A proline ends a short loop that also carries a leucine, a glutamate and an isoleucine on the surface of NusB, a transcription antitermination protein from Piscirickettsiaceae. This protein is the target for a helical minibinder of 63 residues. All structures and outcomes here are computed predictions, with no experimental check.

Target sequence: MNLSDFKPGEGTEVPEEEKSVSVRTQTRRVALQALYQWQVNHSETVDIIKQFSEEGRLVDTDVALFQEIVNEVANHAADLDELYAPFLDRAVARIDPVEKNIMRMGVFELQNKLEIPYRVVINESVELAKRFGAEDSHKYINGILDKAAEGLRSLEKTQTD

Starting binder: MLTPAERAEEIEELIQAILRSPANDEEAVRKVIKLYEEYYEEHGDADPQLAKLLIEALKRAKQ

Structure prediction before any mutation:
């Protein structure tokens, strides 16, 4: 916190740490965990969603968004892989499940959640990589998704960006 | 100072004025995107009404 943020009575909120993680950010974190289980355990998404609900893991999430992300990514994984694969330096099969599902979620949102600015999608994907991924994977994911956004968000990525 | 709802209404009016113009659709859409991003960055959340207008603008550009 810097001194410019500390002005009582002006309605200024304390930076990032005071707001806690947003509902959408928490939803992405939990969705990634569900998708990891889906991929490594070969479980059905309906069973994973039920398990997460029964375990209370969805309490602070947008449950509709959680269900959408998990189902759409699992059902369309191969199609989503095609959106980021051209920008990889290796085959999709060589990407670890955590990073793979982060990129799948990222391109899903770039393609289907146009109400979320592309920079926000990328930043949230990078934060997932920092939290759950291998060391330095967030830099790789940032570069890949930035390139994917050139095609998926071309109007939003102006020449002056 | 404007509340988030009042700010969203102000931005909505600007976006609607842009969308009613017969100007270049791509240029108009870029202005709408910038106004929408300004709101999102300021409030940290998507306003449902502004999101609808953004989607309308994007569809207009792809027609």
């Amino acid at each position: 916190m810097n001194l410019s943020d500390f002005k009582p009575g002006e309605g200024t909120e304390v930076p990032e740490e005071e707001k806690s993680v947003s509902v959408r950010t928490q939803t992405r974190r939990v969705a990634l965990q569900a998708l990891y289980q889906w991929q490594v355990n070969h479980s059905e998404t309906v069973d994973i969603i039920k398990q997460f609900s029964e375990e209370g893991r969805l309490v602070d999430t947008d449950v509709a968004l959680f269900q959408e992300i998990v189902n759409e990514v699992a059902n369309h994984a191969a199609d989503l892989d095609e959106l980021y694969a051209p920008f990889l330096d290796r085959a999709v099969a060589r990407i670890d499940p955590v990073e793979k599902n982060i990129m799948r979620m990222g391109v899903f949102e770039l393609q289907n959640k146009l109400e979320i600015p592309y920079r926000v999608v990328i930043n949230e994907s990078v934060e997932l990589a920092k939290r759950f991924g291998a060391e330095d994977s967030h830099k790789y994911i940032n570069g890949i998704l930035d390139k994917a956004a050139e095609g998926l968000r071309s109007l939003e990525k102006t020449q002056t960006d | 100072m404007l509340t988030p709802a009042e700010r969203a209404e102000e931005i909505e009016e600007l976006i609607q004025a842009i969308l009613r113009s017969p100007a270049n659709d791509e240029e108009a859409v870029r202005k709408v995107i910038k106004l929408y991003e300004e709101y999102y960055e300021e409030h940290g959340d998507a306003d449902p009404q502004l999101a609808k207008l953004l989607i309308e603008a994007l569809k207009r550009a792809k027609q």

Each variant is made from, and compared with, the parent sequence, meaning the best design up to that point.

## Variant 1: Y36F and E41A

Problem: The starting binder has no reliable placement on the target, so its contacts are unknown. What happens when Y36F removes a hydroxyl and E41A removes a charge, both in its second helix?

Solution: Predicted binding is weaker, and the parent sequence stays. The placement remains uncertain, and the effects of the two mutations cannot be separated.

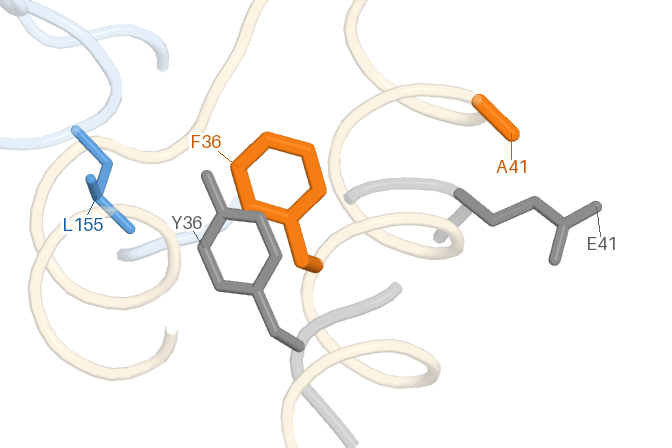
Y36F and E41A near target L155, with the old binder laid onto the new pose, old side chains gray, new ones orange and target residues blue. Only one of the repeated predictions is pictured each time, with dashes for its possible hydrogen bonds; the text goes by what most predictions agree on, which may be fewer bonds.

## Variant 2: E26D and E37D

Problem: E26D and E37D each shorten an acidic side chain in the second helix of the still unplaced binder. What does the pair do?

Solution: Predicted affinity increases, and both mutations are carried forward. The binder now has a defined pose, with D37 against target P117 and E156, while D26 makes no lasting contact. A shorter side chain may fit better at position 37, despite the like charge of E156, but neither mutation is tested alone.

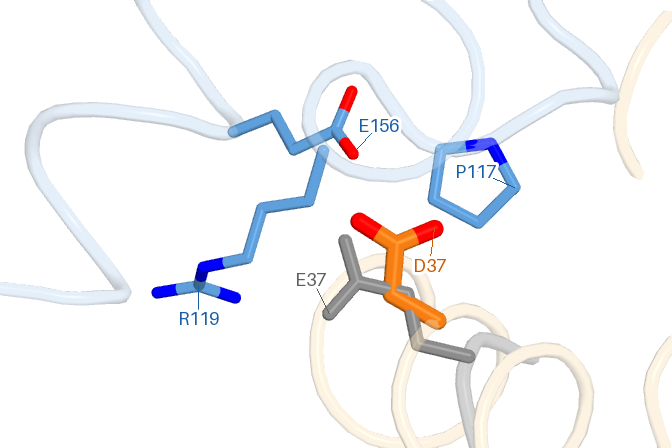
E37D with target P117, R119 and E156.

## Variant 3: I55N

Problem: I55, in the binder's third helix, rests against target E115. How does the polar amide introduced by I55N fare there?

Solution: The mutation is predicted to diminish binding and is dropped. The pose becomes uncertain. Glutamate has a nonpolar stretch below its charged tip, which isoleucine probably covers better than asparagine can.

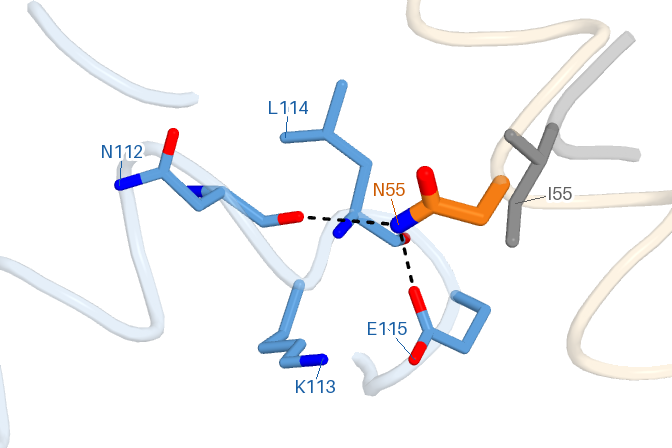
I55N with target N112, K113, L114 and E115.

## Variant 4: K31A

Problem: K31, in the binder's second helix, has no consistent contact with the target. What follows when K31A trims it to a methyl group?

Solution: Predicted affinity decreases, so the lysine stays. A31 makes no steady contact either, although binder D26 now meets target L155. These contacts do not explain the loss.

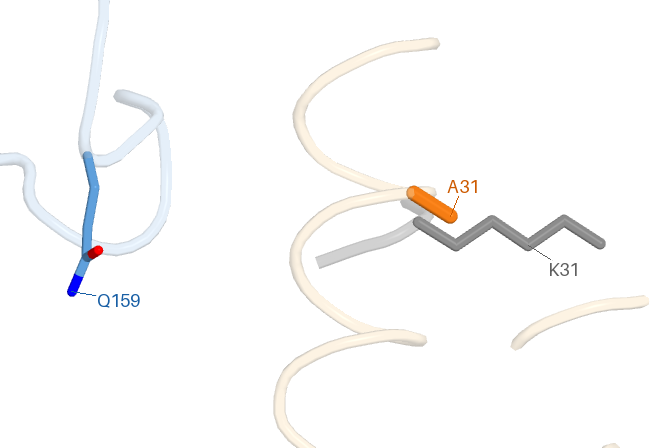
K31A with target Q159.

## Variant 5: K62Q

Problem: K62 lies near the end of the binder's third helix, without a stable target contact. Does neutralizing it with K62Q matter?

Solution: Predicted binding is essentially unchanged, and the parent sequence is kept. Q62 likewise finds no partner, suggesting that the charge here contributes little.

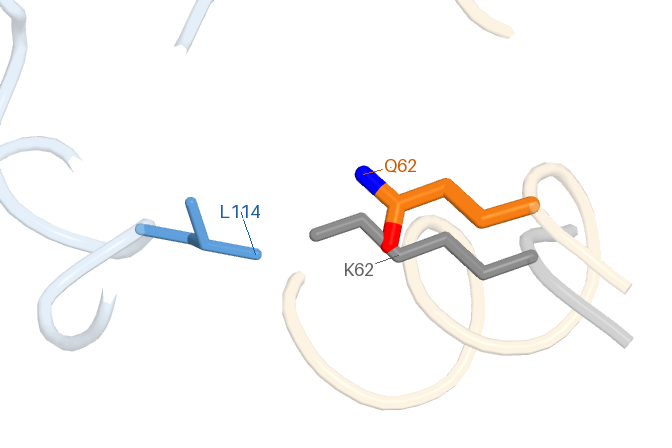
K62Q with target L114.

## Variant 6: Y40E

Problem: Y40, in the binder's second helix, lies against target I116, P117 and V120. What is the effect of Y40E, which exchanges the ring for an acid?

Solution: Predicted binding is much weaker, and the variant is discarded. The model can no longer place the binder with confidence. All three target residues are nonpolar, so they probably favor a broad ring over a charge that prefers water.

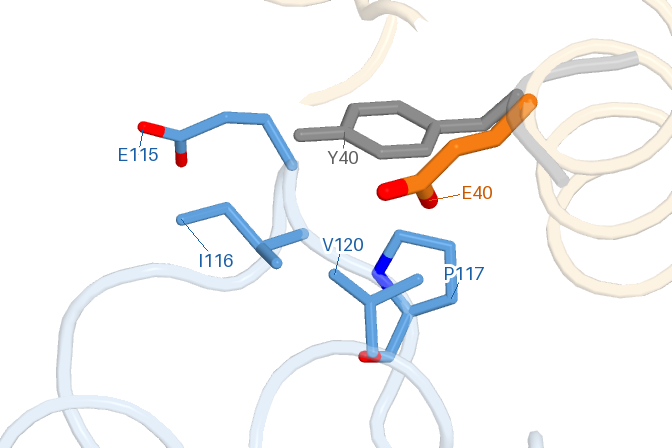
Y40E laid onto the earlier pose, with target E115, I116, P117 and V120.

## Variant 7: R30E

Problem: From the binder's second helix, R30 just grazes target L155, T158 and Q159. What does reversing its charge with R30E do?

Solution: Predicted affinity decreases sharply, and arginine is retained. No dependable pose remains. Such light contacts hardly account for so large a loss. Glutamate may lack the necessary reach, or add unwelcome charge near a target helix that already carries E156.

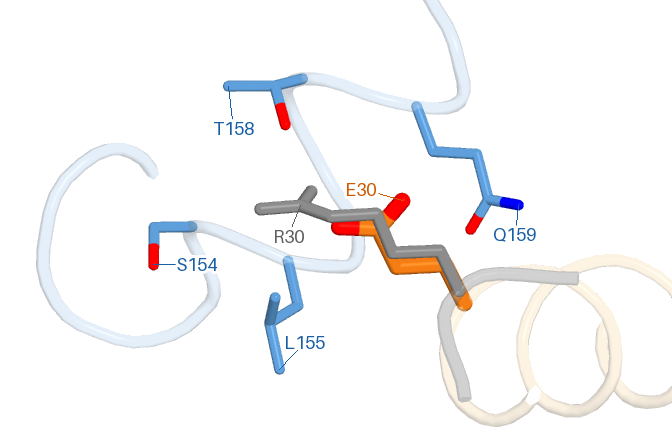
R30E laid onto the earlier pose, with target S154, L155, T158 and Q159.

## Variant 8: K31M

Problem: K31M gives the binder a long, uncharged side chain in place of a lysine with no steady target partner. How does it compare?

Solution: Predicted binding is greatly reduced, leaving the parent sequence in place. The pose is no longer well defined. Alanine and methionine both remove the positive charge, which may support the binder's own helix or overall charge balance; target contacts offer no explanation.

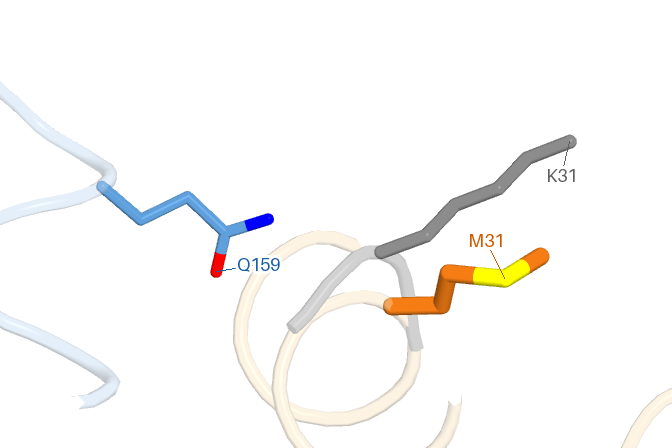
K31M laid onto the earlier pose, with target Q159.

## Variant 9: Y40H

Problem: Y40H puts a smaller, more polar ring where the binder's tyrosine meets target I116, P117 and V120. How does that ring perform?

Solution: The mutation is predicted to diminish binding severely and is not adopted. The binder's placement becomes unreliable. Aromatic character alone seems insufficient, probably because histidine offers this patch too little nonpolar surface.

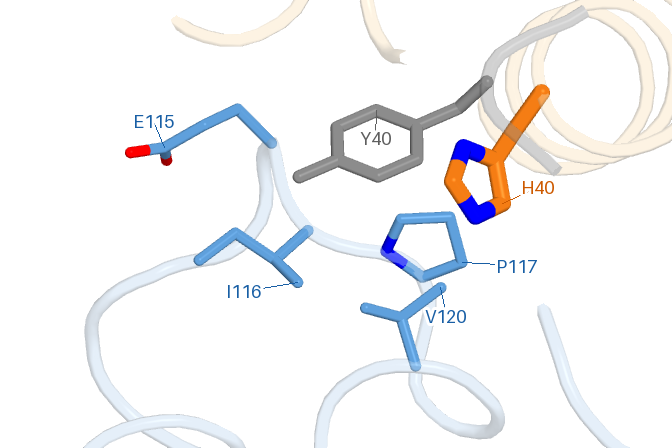
Y40H laid onto the earlier pose, with target E115, I116, P117 and V120.

## Variant 10: A51G

Problem: A51, in the binder's third helix, touches target E115. What happens when A51G removes its methyl group?

Solution: Predicted binding is far weaker, so alanine remains. The variant has no settled pose. Glycine gives up the side-chain contact and also tends to loosen helices, and either effect could contribute.

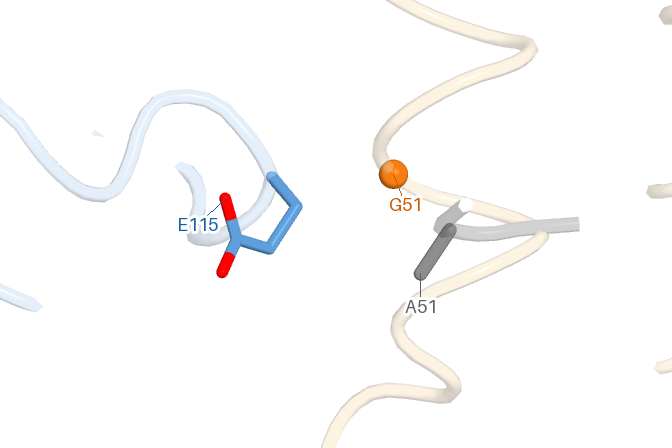
A51G with target E115.

## Variant 11: L58V

Problem: L58, in the binder's third helix, sits against target L114. What comes of L58V, a shorter but still nonpolar substitution?

Solution: Predicted affinity increases greatly, and this variant becomes the parent sequence. V58 still touches L114, while binder R30 gains a hydrogen bond to the backbone of target S154. The smaller side chain may let the binder seat itself more snugly.

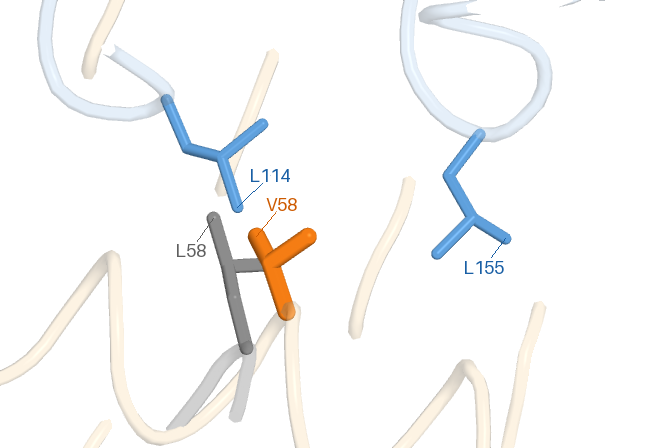
L58V with target L114 and L155.

## Variant 12: A46P

Problem: A46 occupies the loop between the binder's second and third helices and has no regular target contact. What does A46P change?

Solution: The mutation is predicted to boost binding and joins the parent sequence. P46 has no steady contact either, so the benefit is probably indirect. Proline restricts the backbone and may hold the loop in a useful shape.

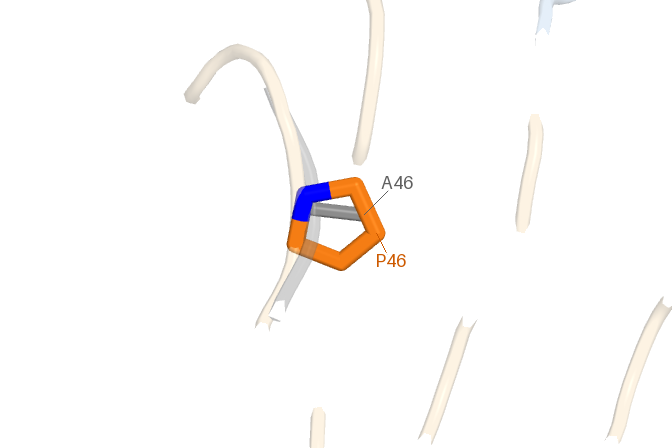
A46P, with no target residue close enough to be drawn.

## Variant 13: Y40F

Problem: The binder's Y40 still covers target I116, P117 and V120. What results when Y40F removes only its hydroxyl?

Solution: Predicted binding is reduced, and tyrosine is kept. F40 touches the same three residues, so the large ring appears sufficient to preserve the pose. The hydroxyl seems to add something, though the contacts do not show what.

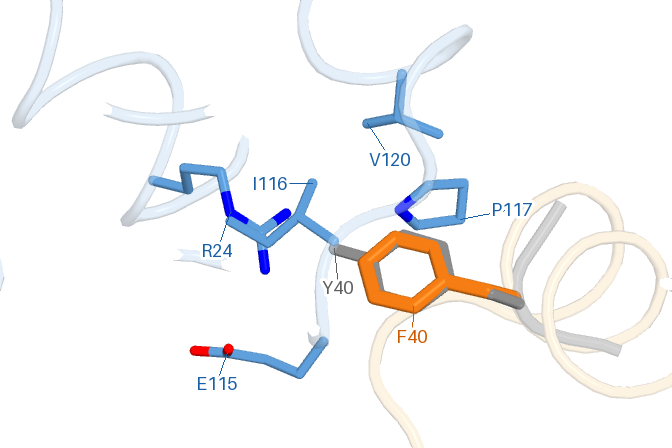
Y40F with target R24, E115, I116, P117 and V120.

## Variant 14: Y36E and Y40A

Problem: Binder Y36 packs against target E115 and hydrogen bonds to its backbone, while Y40 meets I116, P117 and V120. How do Y36E and Y40A fare together?

Solution: Predicted affinity decreases steeply, and neither is kept. The pose becomes uncertain. Losing both rings probably strips away much of the packing, and E36 may repel E115, but each mutation's share is unknown.

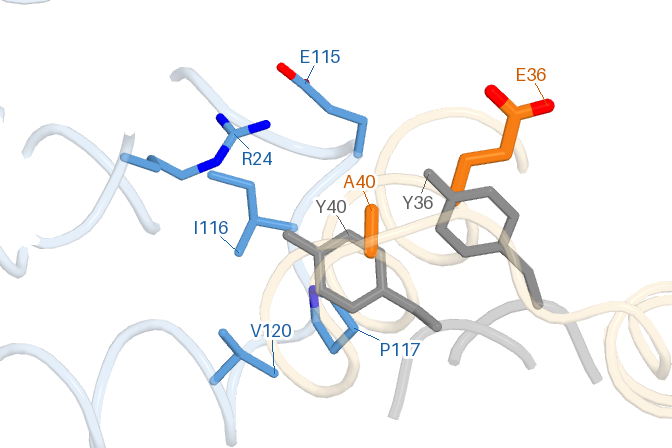
Y40A and Y36E laid onto the earlier pose, with target R24, E115, I116, P117 and V120.

## Variant 15: K62E

Problem: In the present parent sequence, binder K62 brushes target L152 and L155. Does the charge reversal K62E make a difference?

Solution: Predicted binding stays about level, and the parent sequence stands. E62 lightly touches only L155, and binder R30 loses its hydrogen bond to target S154. Position 62 appears tolerant, and that bond alone is unlikely to explain the gain from L58V.

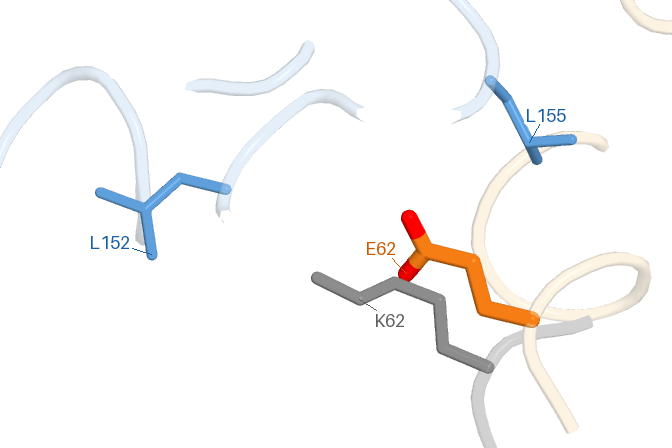
K62E with target L152 and L155.

## Variant 16: Y40H

Problem: With V58 and P46 in the binder, Y40 rests on target I116, P117 and V120 as before. How does Y40H behave in this background?

Solution: Once more, predicted binding is much weaker, and the mutation is dropped. The binder again lacks a trustworthy pose. The gains elsewhere apparently cannot make up for a smaller, more polar ring here.

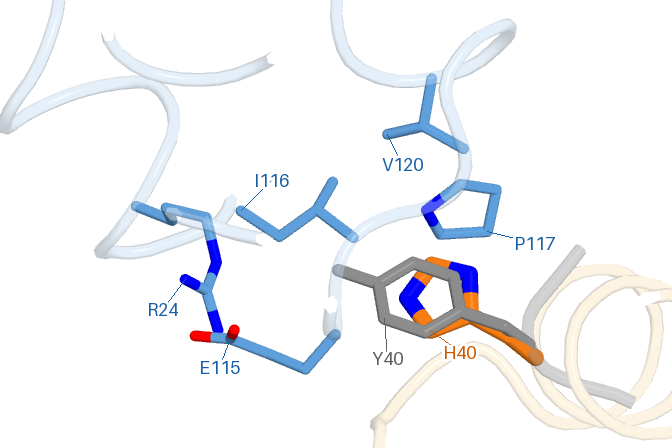
Y40H laid onto the earlier pose, with target R24, E115, I116, P117 and V120.

## Variant 17: R20L and R30L

Problem: R20, in the binder's first helix, has no lasting target contact, while R30 touches target L155 and hydrogen bonds to the S154 backbone. What do R20L and R30L do together?

Solution: Predicted binding is strongly reduced, so both arginines stay. L20 makes no steady contact, and L30 keeps the packing on L155 but cannot form the hydrogen bond. As with K31M and R30E, lost positive charge may matter, although neither mutation can be singled out.

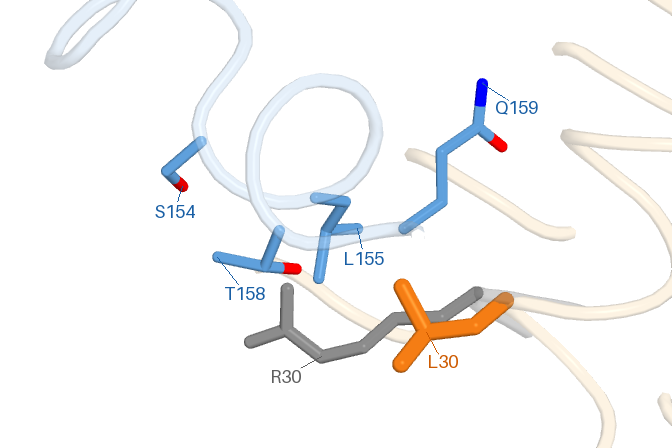
R30L with target S154, L155, T158 and Q159.

## What this target wants from a binder

The best design is variant 12, carrying E26D, E37D, A46P and L58V. Its predicted binding is far stronger than that of the start, and its interface is modelled with confidence.

Final binder: MLTPAERAEEIEELIQAILRSPANDDEAVRKVIKLYDEYYEEHGDPDPQLAKLLIEAVKRAKQ

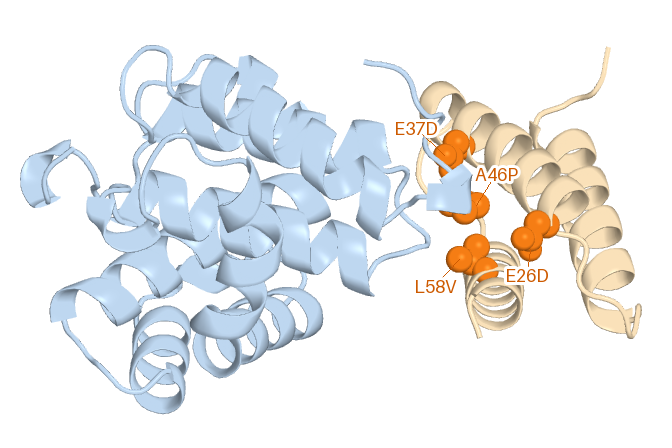
The whole final complex, with the target pale blue, the binder pale orange and side chains that differ from the start as orange spheres.

The predictions favor a binder that packs around the target loop from L114 to P117. Position 40 prefers a large aromatic ring over target I116, P117 and V120, with tyrosine ahead of phenylalanine. Target E115 is met by binder Y36, which also bonds to its backbone, and by the nonpolar A51 and I55. Against target L114, valine is favored over leucine at position 58, with binder K59 alongside.

On the neighboring target helix, binder R30 reaches S154 and L155, I33 packs against L155 and E156, and D37 lies between P117 and E156. Binder D45 forms a salt bridge with target R24. I33, D45 and K59 are never mutated, so their importance is untested.

Away from the main contacts, the predictions favor proline at binder position 46 and lysine at 31, while position 62 accepts lysine, glutamine or glutamate. They argue against glutamate or histidine at 40, glutamate at 30, glycine at 51, asparagine at 55, and alanine or methionine at 31.